Biochemist: The target is TonB from Methylobacterium: MSSRLLTHGTVLLGLLLVPWPAQARTGVTPAVRNWLSALVTRIDAVDRTDRRGETRGAAGTVVVRVAIAPDGSVRQAEIESSSGSPGLDRRALRAVRGASPFKPPPAELLAETGVADLSVPVQFGP

The starting binder is a nanobody, numbered sequentially like the target: EVQLVESGGGVVQPGGSLRLSCVASRITEGLFWMAWYRQTPGNQRDWLATIYDSGKTFYADSVKGRFTVSRDNAKNTVYLQMNSLRPEDTALYYCRDWSGRYWGQGTLVTVSS

A model of the two together, with the target as the first chain:
Amino acid sequence: MSSRLLTHGTVLLGLLLVPWPAQARTGVTPAVRNWLSALVTRIDAVDRTDRRGETRGAAGTVVVRVAIAPDGSVRQAEIESSSGSPGLDRRALRAVRGASPFKPPPAELLAETGVADLSVPVQFGP
Amino acid sequence: EVQLVESGGGVVQPGGSLRLSCVASRITEGLFWMAWYRQTPGNQRDWLATIYDSGKTFYADSVKGRFTVSRDNAKNTVYLQMNSLRPEDTALYYCRDWSGRYWGQGTLVTVSS
């Protein structure tokens, strides 16, 4: 029950008068779950149509940090966790960027920063 | 809002086993994917394993065959069963949810000879 609200920020008073309930992030709502499923499916589909053959048959997982704008466009994509294979890492980035635009993110994913900011595991191989 | 708490770390000898837990709270609808990471001093956090709400799993090569991730969706809990532990598995272990926005304080695993 201890609240450690260490705030140094400037607070604009106009927003503090909103009468609706306190904003809460409740985890994965049905809308968020459906959007996440579509996101993963879209990335996989884009990767399957990519015939560049840069991968040496390596298997692995690449974790991509991605920022998705309200219109579904990819603003940033970067390797958060490498597979250990530069080729797989590049392939993961291509799949994520090539999947742009995604469906617009649900509003609850945009509430804190204005973008849906995610760490997406992109799996290759068996 | 989402709060992740890791537990189950401790000191074990090489070849030993530990089971880590990650409890997610402040969740009304459950989670989609959950992942385990570890960090040694002076290094970035390394991804170890991911589990989807379906139960589908993925592993880093360094732990494949030794570590098993599992989940109990009713408890919003993800587990990491670590077998055949080695001194190089000594690290601070973290779980992470699908958003990637929150890191807990982690749980320390020490494998000492």

How does it sit?

Structural biologist: Binder CDR1 and CDR3 meet the target helix around Leu36. CDR2, framework Trp47 and CDR3's Arg96 lie against the target's strands. All structures and outcomes here, whether gains, losses or ties, are computed rather than measured.

Biochemist: Does F58Y undermine what the binder already does well?

Structural biologist: Yes, predicted binding falls. Phe58 in CDR2 rests against target Gln123. With tyrosine no reliable pose emerges, so the hydroxyl's effect is unexplained.

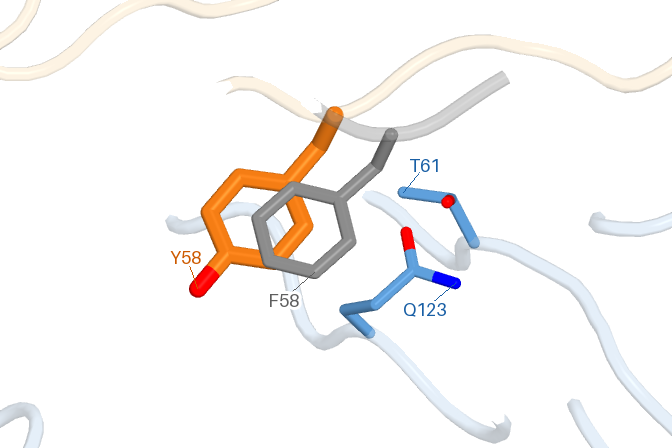
F58Y near target Thr61 and Gln123, with the old side chain gray, the new orange and target residues blue. Dashes in these pictures mark polar contacts in a single prediction; the discussion ignores those that don't recur across predictions.

Biochemist: What is the expected outcome of G100R?

Structural biologist: Much improved binding, making this the parent sequence. Gly100 in CDR3 hardly reaches the target. Arginine forms salt bridges with target Glu80 and Asp117 and a hydrogen bond to Ser119. These apparently outweigh its proximity to positive target Arg65 and the loss of CDR1 hydrogen bonds.

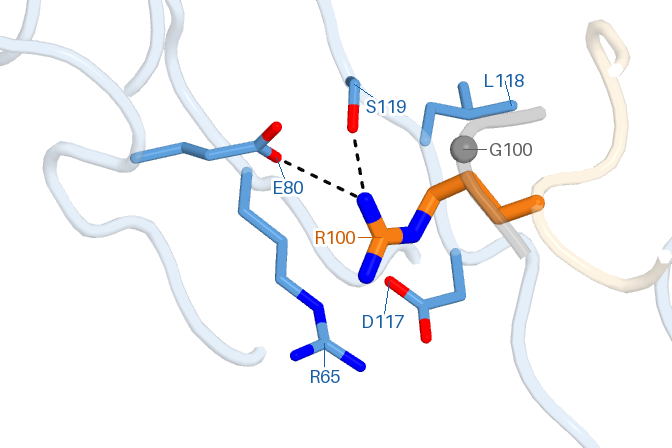
G100R with target Arg65, Glu80, Asp117 and Ser119.

Biochemist: Would I regret ordering F58K?

Structural biologist: Probably; predicted binding drops sharply. The parent's Phe58 contacts target Thr61, Pro121 and Gln123, while lysine yields no dependable pose. Considering tyrosine too, this spot seems to prefer a nonpolar ring.

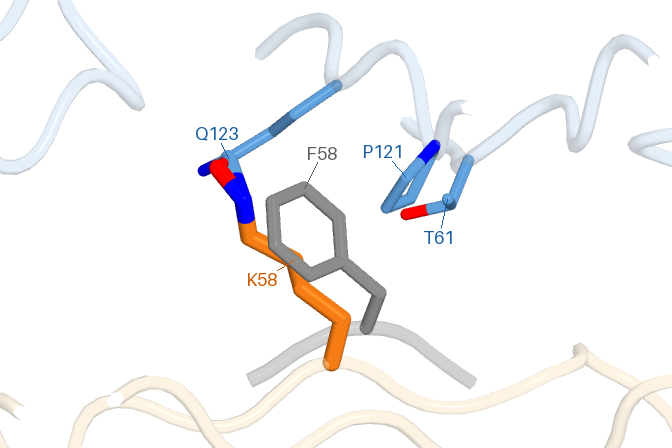
F58K with target Thr61, Pro121 and Gln123.

Biochemist: My budget only covers improvements. Does T28D/F32S/Y52H qualify?

Structural biologist: It doesn't; predicted binding falls steeply. In CDR1, position 28 stays peripheral, while Ser32 keeps target Val28 but loses Arg33 and Leu36. In CDR2, His52 lets go of target Pro121. Lost packing is plausible, though no single edit can be blamed.

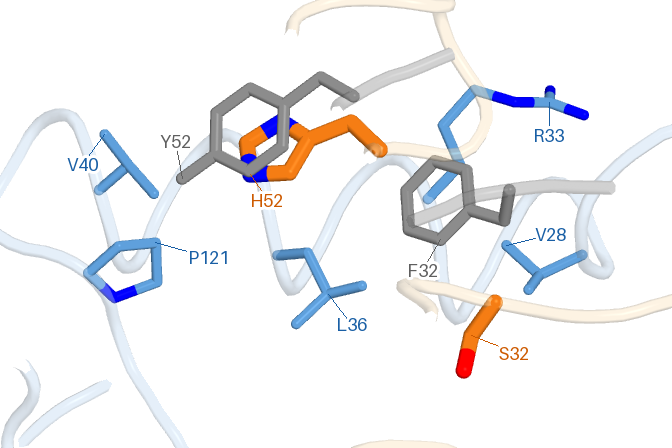
F32S and Y52H with target Val28, Arg33, Leu36 and Pro121.

Biochemist: Does T50I undermine the parent sequence?

Structural biologist: Yes, severely, by prediction. Thr50 in CDR2 sits against target Pro121. The larger isoleucine may crowd it, but there is no trustworthy pose to check.

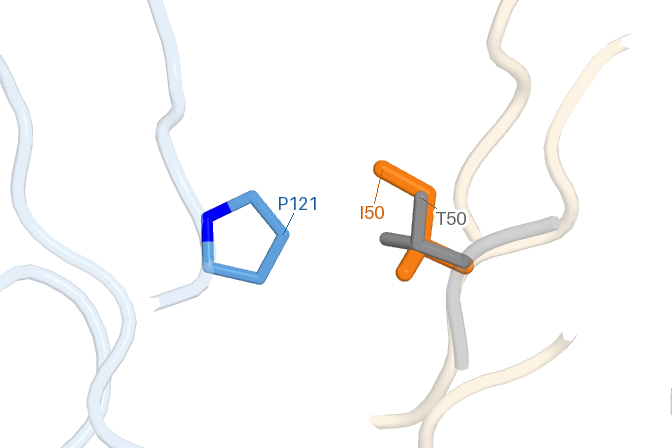
T50I beside target Pro121.

Biochemist: What should I expect from E29R/K56H/Y59N?

Structural biologist: Probably much weaker binding. Glu29 in CDR1 contacts target Gly27, whereas arginine only skims that loop. CDR2 positions 56 and 59 remain marginal. The contacts don't explain so large a loss.

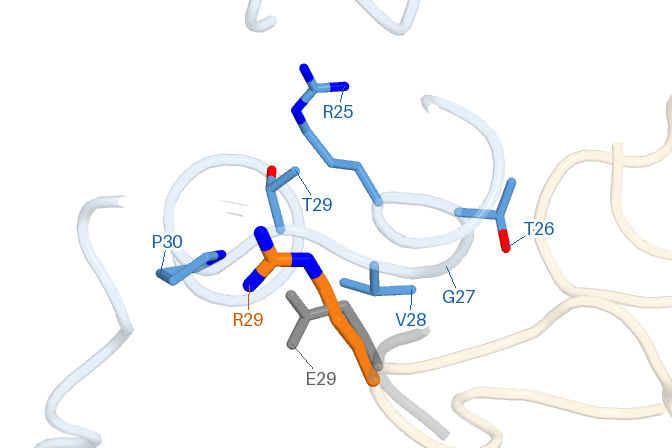
E29R near target Arg25 through Pro30, with the old binder overlaid on the new pose.

Biochemist: Would I regret ordering W98D?

Structural biologist: No, predicted binding improves, and this becomes the parent sequence. Trp98 in CDR3 lies against target Val32, Leu36 and Leu109. Aspartate gives those up and makes a backbone-to-backbone hydrogen bond with target Ser119. The pose shifts, bringing binder Phe32 onto target Val32 and binder Trp33 onto target Val120. Shedding bulk may help the loop meet the strand.

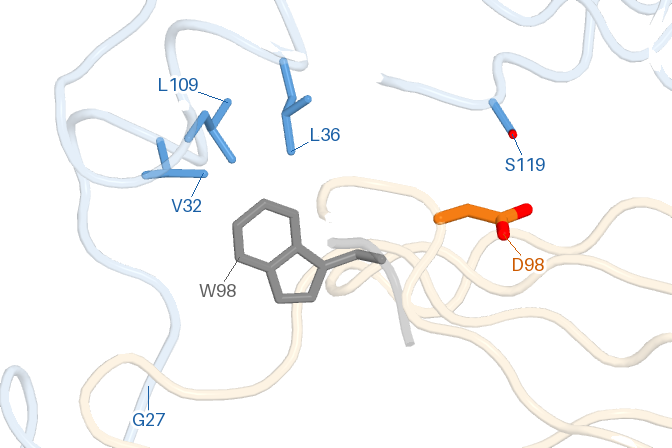
W98D with target Val32, Leu36, Leu109 and Ser119.

Biochemist: Does G30P earn a place in my budget?

Structural biologist: No, predicted binding is flat, so it isn't kept. Gly30 in CDR1 grazes target Gly27. Proline adds contact with target Thr29, and binder Asp53 pairs with target Arg33, but binder Phe32 loses target Val28. The changes may cancel.

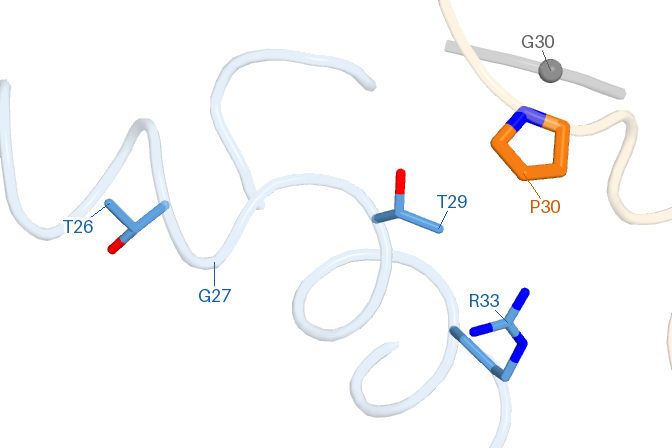
G30P with target Gly27, Thr29 and Arg33.

Biochemist: Does F32L undermine the parent sequence?

Structural biologist: No, it keeps pace in the predictions, though phenylalanine stays. Leucine retains target Val28 and Val32 and trades Leu109 for Leu36. This greasy patch seems to accept either hydrophobic side chain.

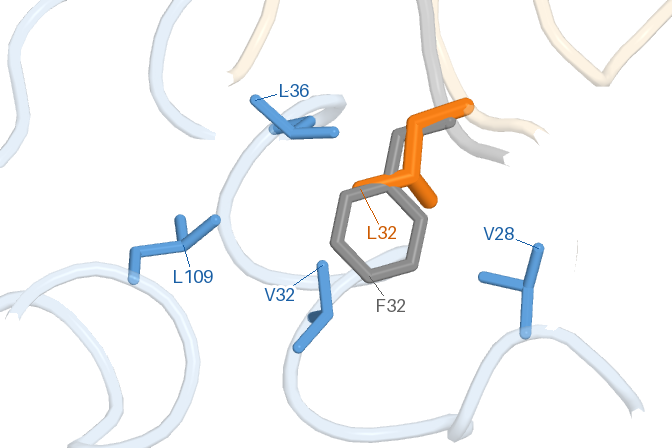
F32L with target Val28, Val32, Leu36 and Leu109.

Biochemist: What is the expected outcome of D98L?

Structural biologist: Greatly diminished binding. Leucine still touches target Ser119 but loses the backbone hydrogen bond. That bond uses no side-chain atoms, so aspartate presumably helps by favoring a suitable loop position.

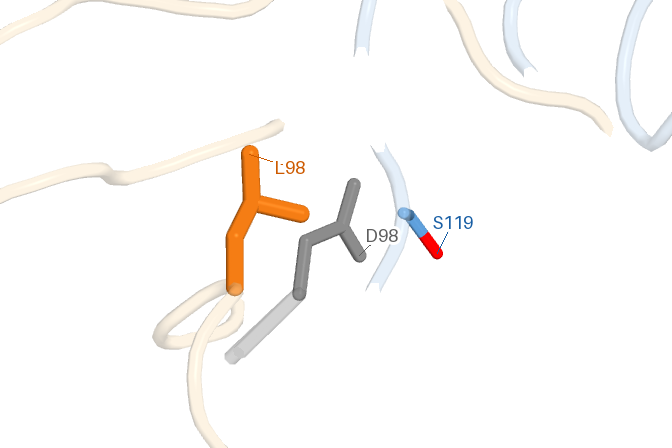
D98L beside target Ser119.

Biochemist: Is D98H an order I'd regret?

Structural biologist: Probably; predicted binding gets worse. Histidine also loses the backbone bond and only brushes the target. The pose shifts, and binder Arg96 loses its own hydrogen bond to target Ser119. Polarity alone apparently isn't enough here.

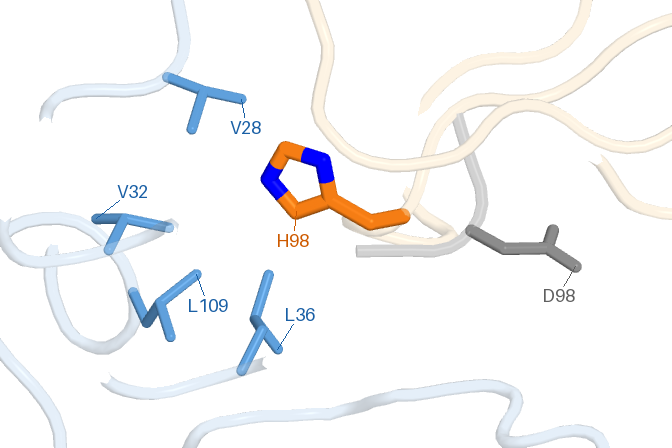
D98H near target Leu36 and Leu109, with the old binder overlaid on the new pose.

Biochemist: Does W33N qualify for my budget?

Structural biologist: No, predicted binding plunges. Trp33 in CDR1 spans target Leu36, Val40 and Val120, linking helix and strand. Asparagine holds no lasting contact and the pose moves, suggesting the large ring is an anchor.

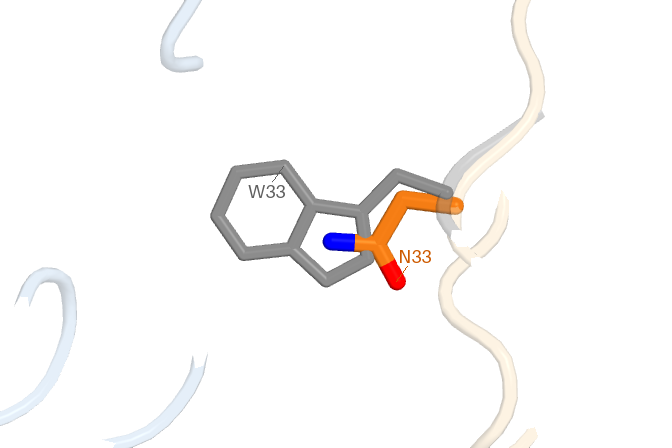
W33N, with the old binder overlaid on the new pose and no target residue close enough to draw.

Biochemist: Does E29Y/D98A/S99N undermine the parent sequence?

Structural biologist: Yes, predicted binding declines. Tyr29 loses glutamate's contact with target Glu108, Ala98 loses the backbone bond to target Ser119, and CDR3 position 99 stays marginal. The missing bond echoes the leucine and histidine variants, but these edits can't be separated.

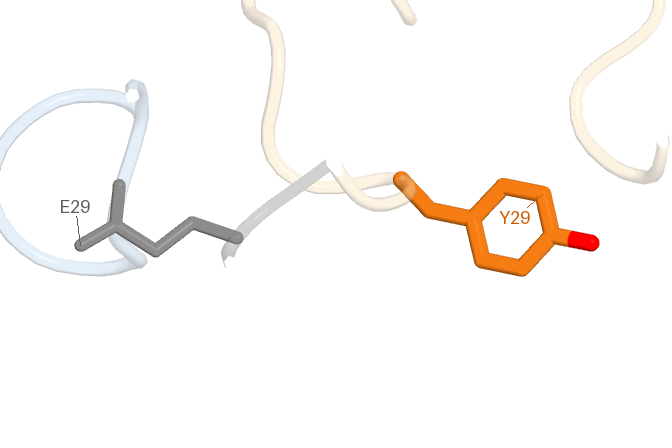
E29Y, with the old binder overlaid on the new pose and no target residue near enough to show.

Biochemist: What should I expect from R100H?

Structural biologist: Probably weaker binding. Since W98D shifted the pose, Arg100 only skirts target Glu108, Leu109 and Asp117. Histidine settles against Leu109, so lost packing isn't the explanation. Arginine's charge may still help near those acids.

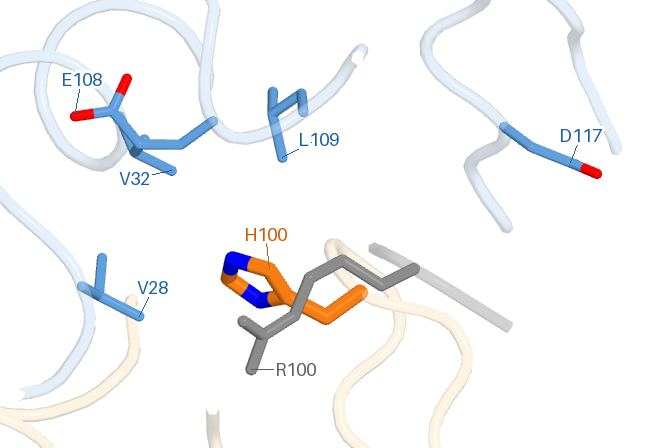
R100H with target Glu108, Leu109 and Asp117.

Biochemist: Would I regret ordering R101D?

Structural biologist: Probably; predicted binding is far worse. Arg101 in CDR3 now forms the salt bridges to target Glu80 and Asp117 and hydrogen-bonds to Ser119. Aspartate gives no credible pose, plausibly because those acids repel it.

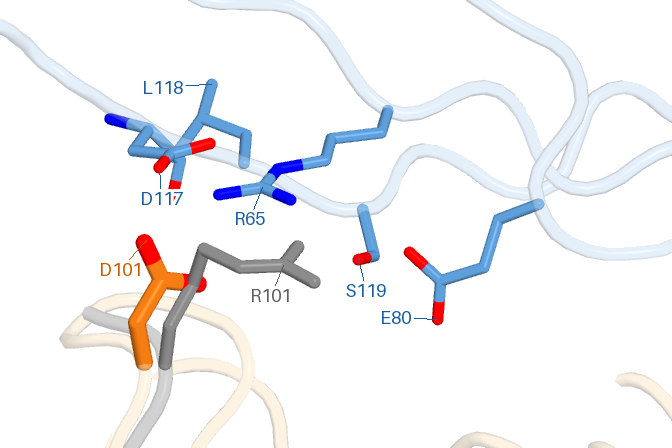
R101D, overlaid on the parent's pose, with target Arg65, Glu80, Asp117 and Ser119.

Biochemist: Does F32Y/Y52F/S99T make my budget?

Structural biologist: It does; predicted binding rises, giving a new parent sequence. Tyr32 keeps target Val28 and Val32, trades Leu109 for Leu36, and hydrogen-bonds to Thr29. Phe52 keeps target Pro121 and adds Val40. Thr99 contacts target Leu36 and Leu118, where serine made only glancing contacts. Each looks useful, but the credit belongs to the set.

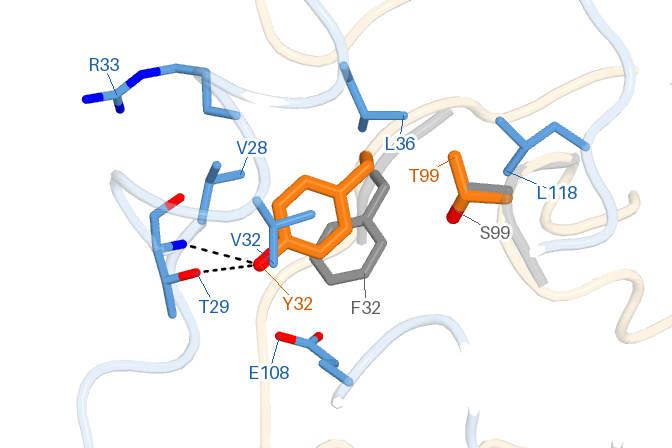
F32Y and S99T with target Val28, Thr29, Val32, Leu36 and Leu118.

Biochemist: Does R101N undermine the parent sequence?

Structural biologist: No, predicted binding holds level, and arginine stays. Asparagine gives up both salt bridges but hydrogen-bonds to target Asp117 and avoids the like charge of target Arg65. Positive charge seems dispensable here, although negative charge fares badly.

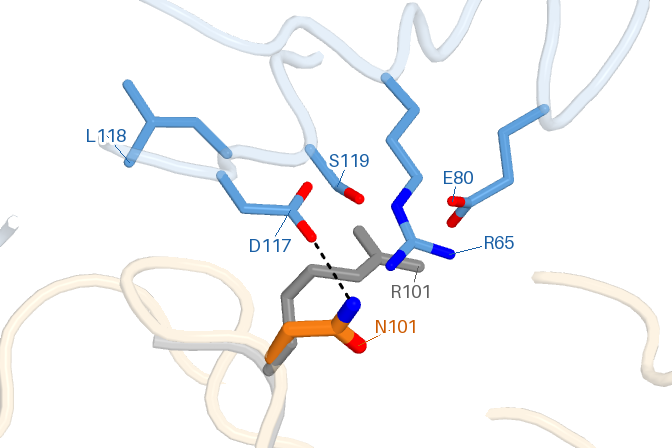
R101N with target Arg65, Glu80, Asp117 and Ser119.

Biochemist: Which design comes out best overall?

Structural biologist: The one carrying F32Y/Y52F/W98D/S99T/G100R, with a confidently modelled interface and far better predicted binding than the start: EVQLVESGGGVVQPGGSLRLSCVASRITEGLYWMAWYRQTPGNQRDWLATIFDSGKTFYADSVKGRFTVSRDNAKNTVYLQMNSLRPEDTALYYCRDDTRRYWGQGTLVTVSS

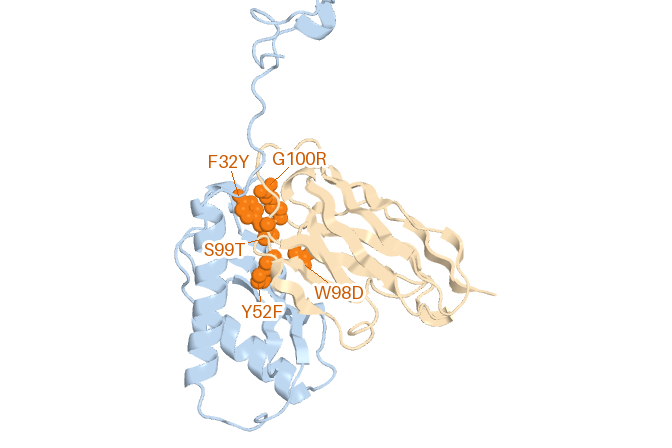
The final complex, with the target pale blue, the binder pale orange and changed side chains as orange spheres.

Biochemist: So what does this target want from a binder?

Structural biologist: The predictions favor hydrophobic cover for its helix and neighboring strand. Keep binder Trp33 over target Leu36, Val40 and Val120. Position 32 takes phenylalanine or leucine, and the best design combines Tyr32 with Phe52 and Thr99. Around target Pro121, keep binder Thr50 and Phe58. Framework Trp47 also contacts the strands, though no trial tests it.

In CDR3, they favor Asp98, with its backbone bonded to target Ser119, and Arg100 near the target's acids. Binder Arg96 pairs with target Glu80, and position 101 suits a hydrogen-bond donor, arginine or asparagine, facing target Asp117.

They disfavor negative charge at binder position 101, bulky side chains at 98, a small polar residue at 33, isoleucine at 50, and tyrosine or lysine at 58.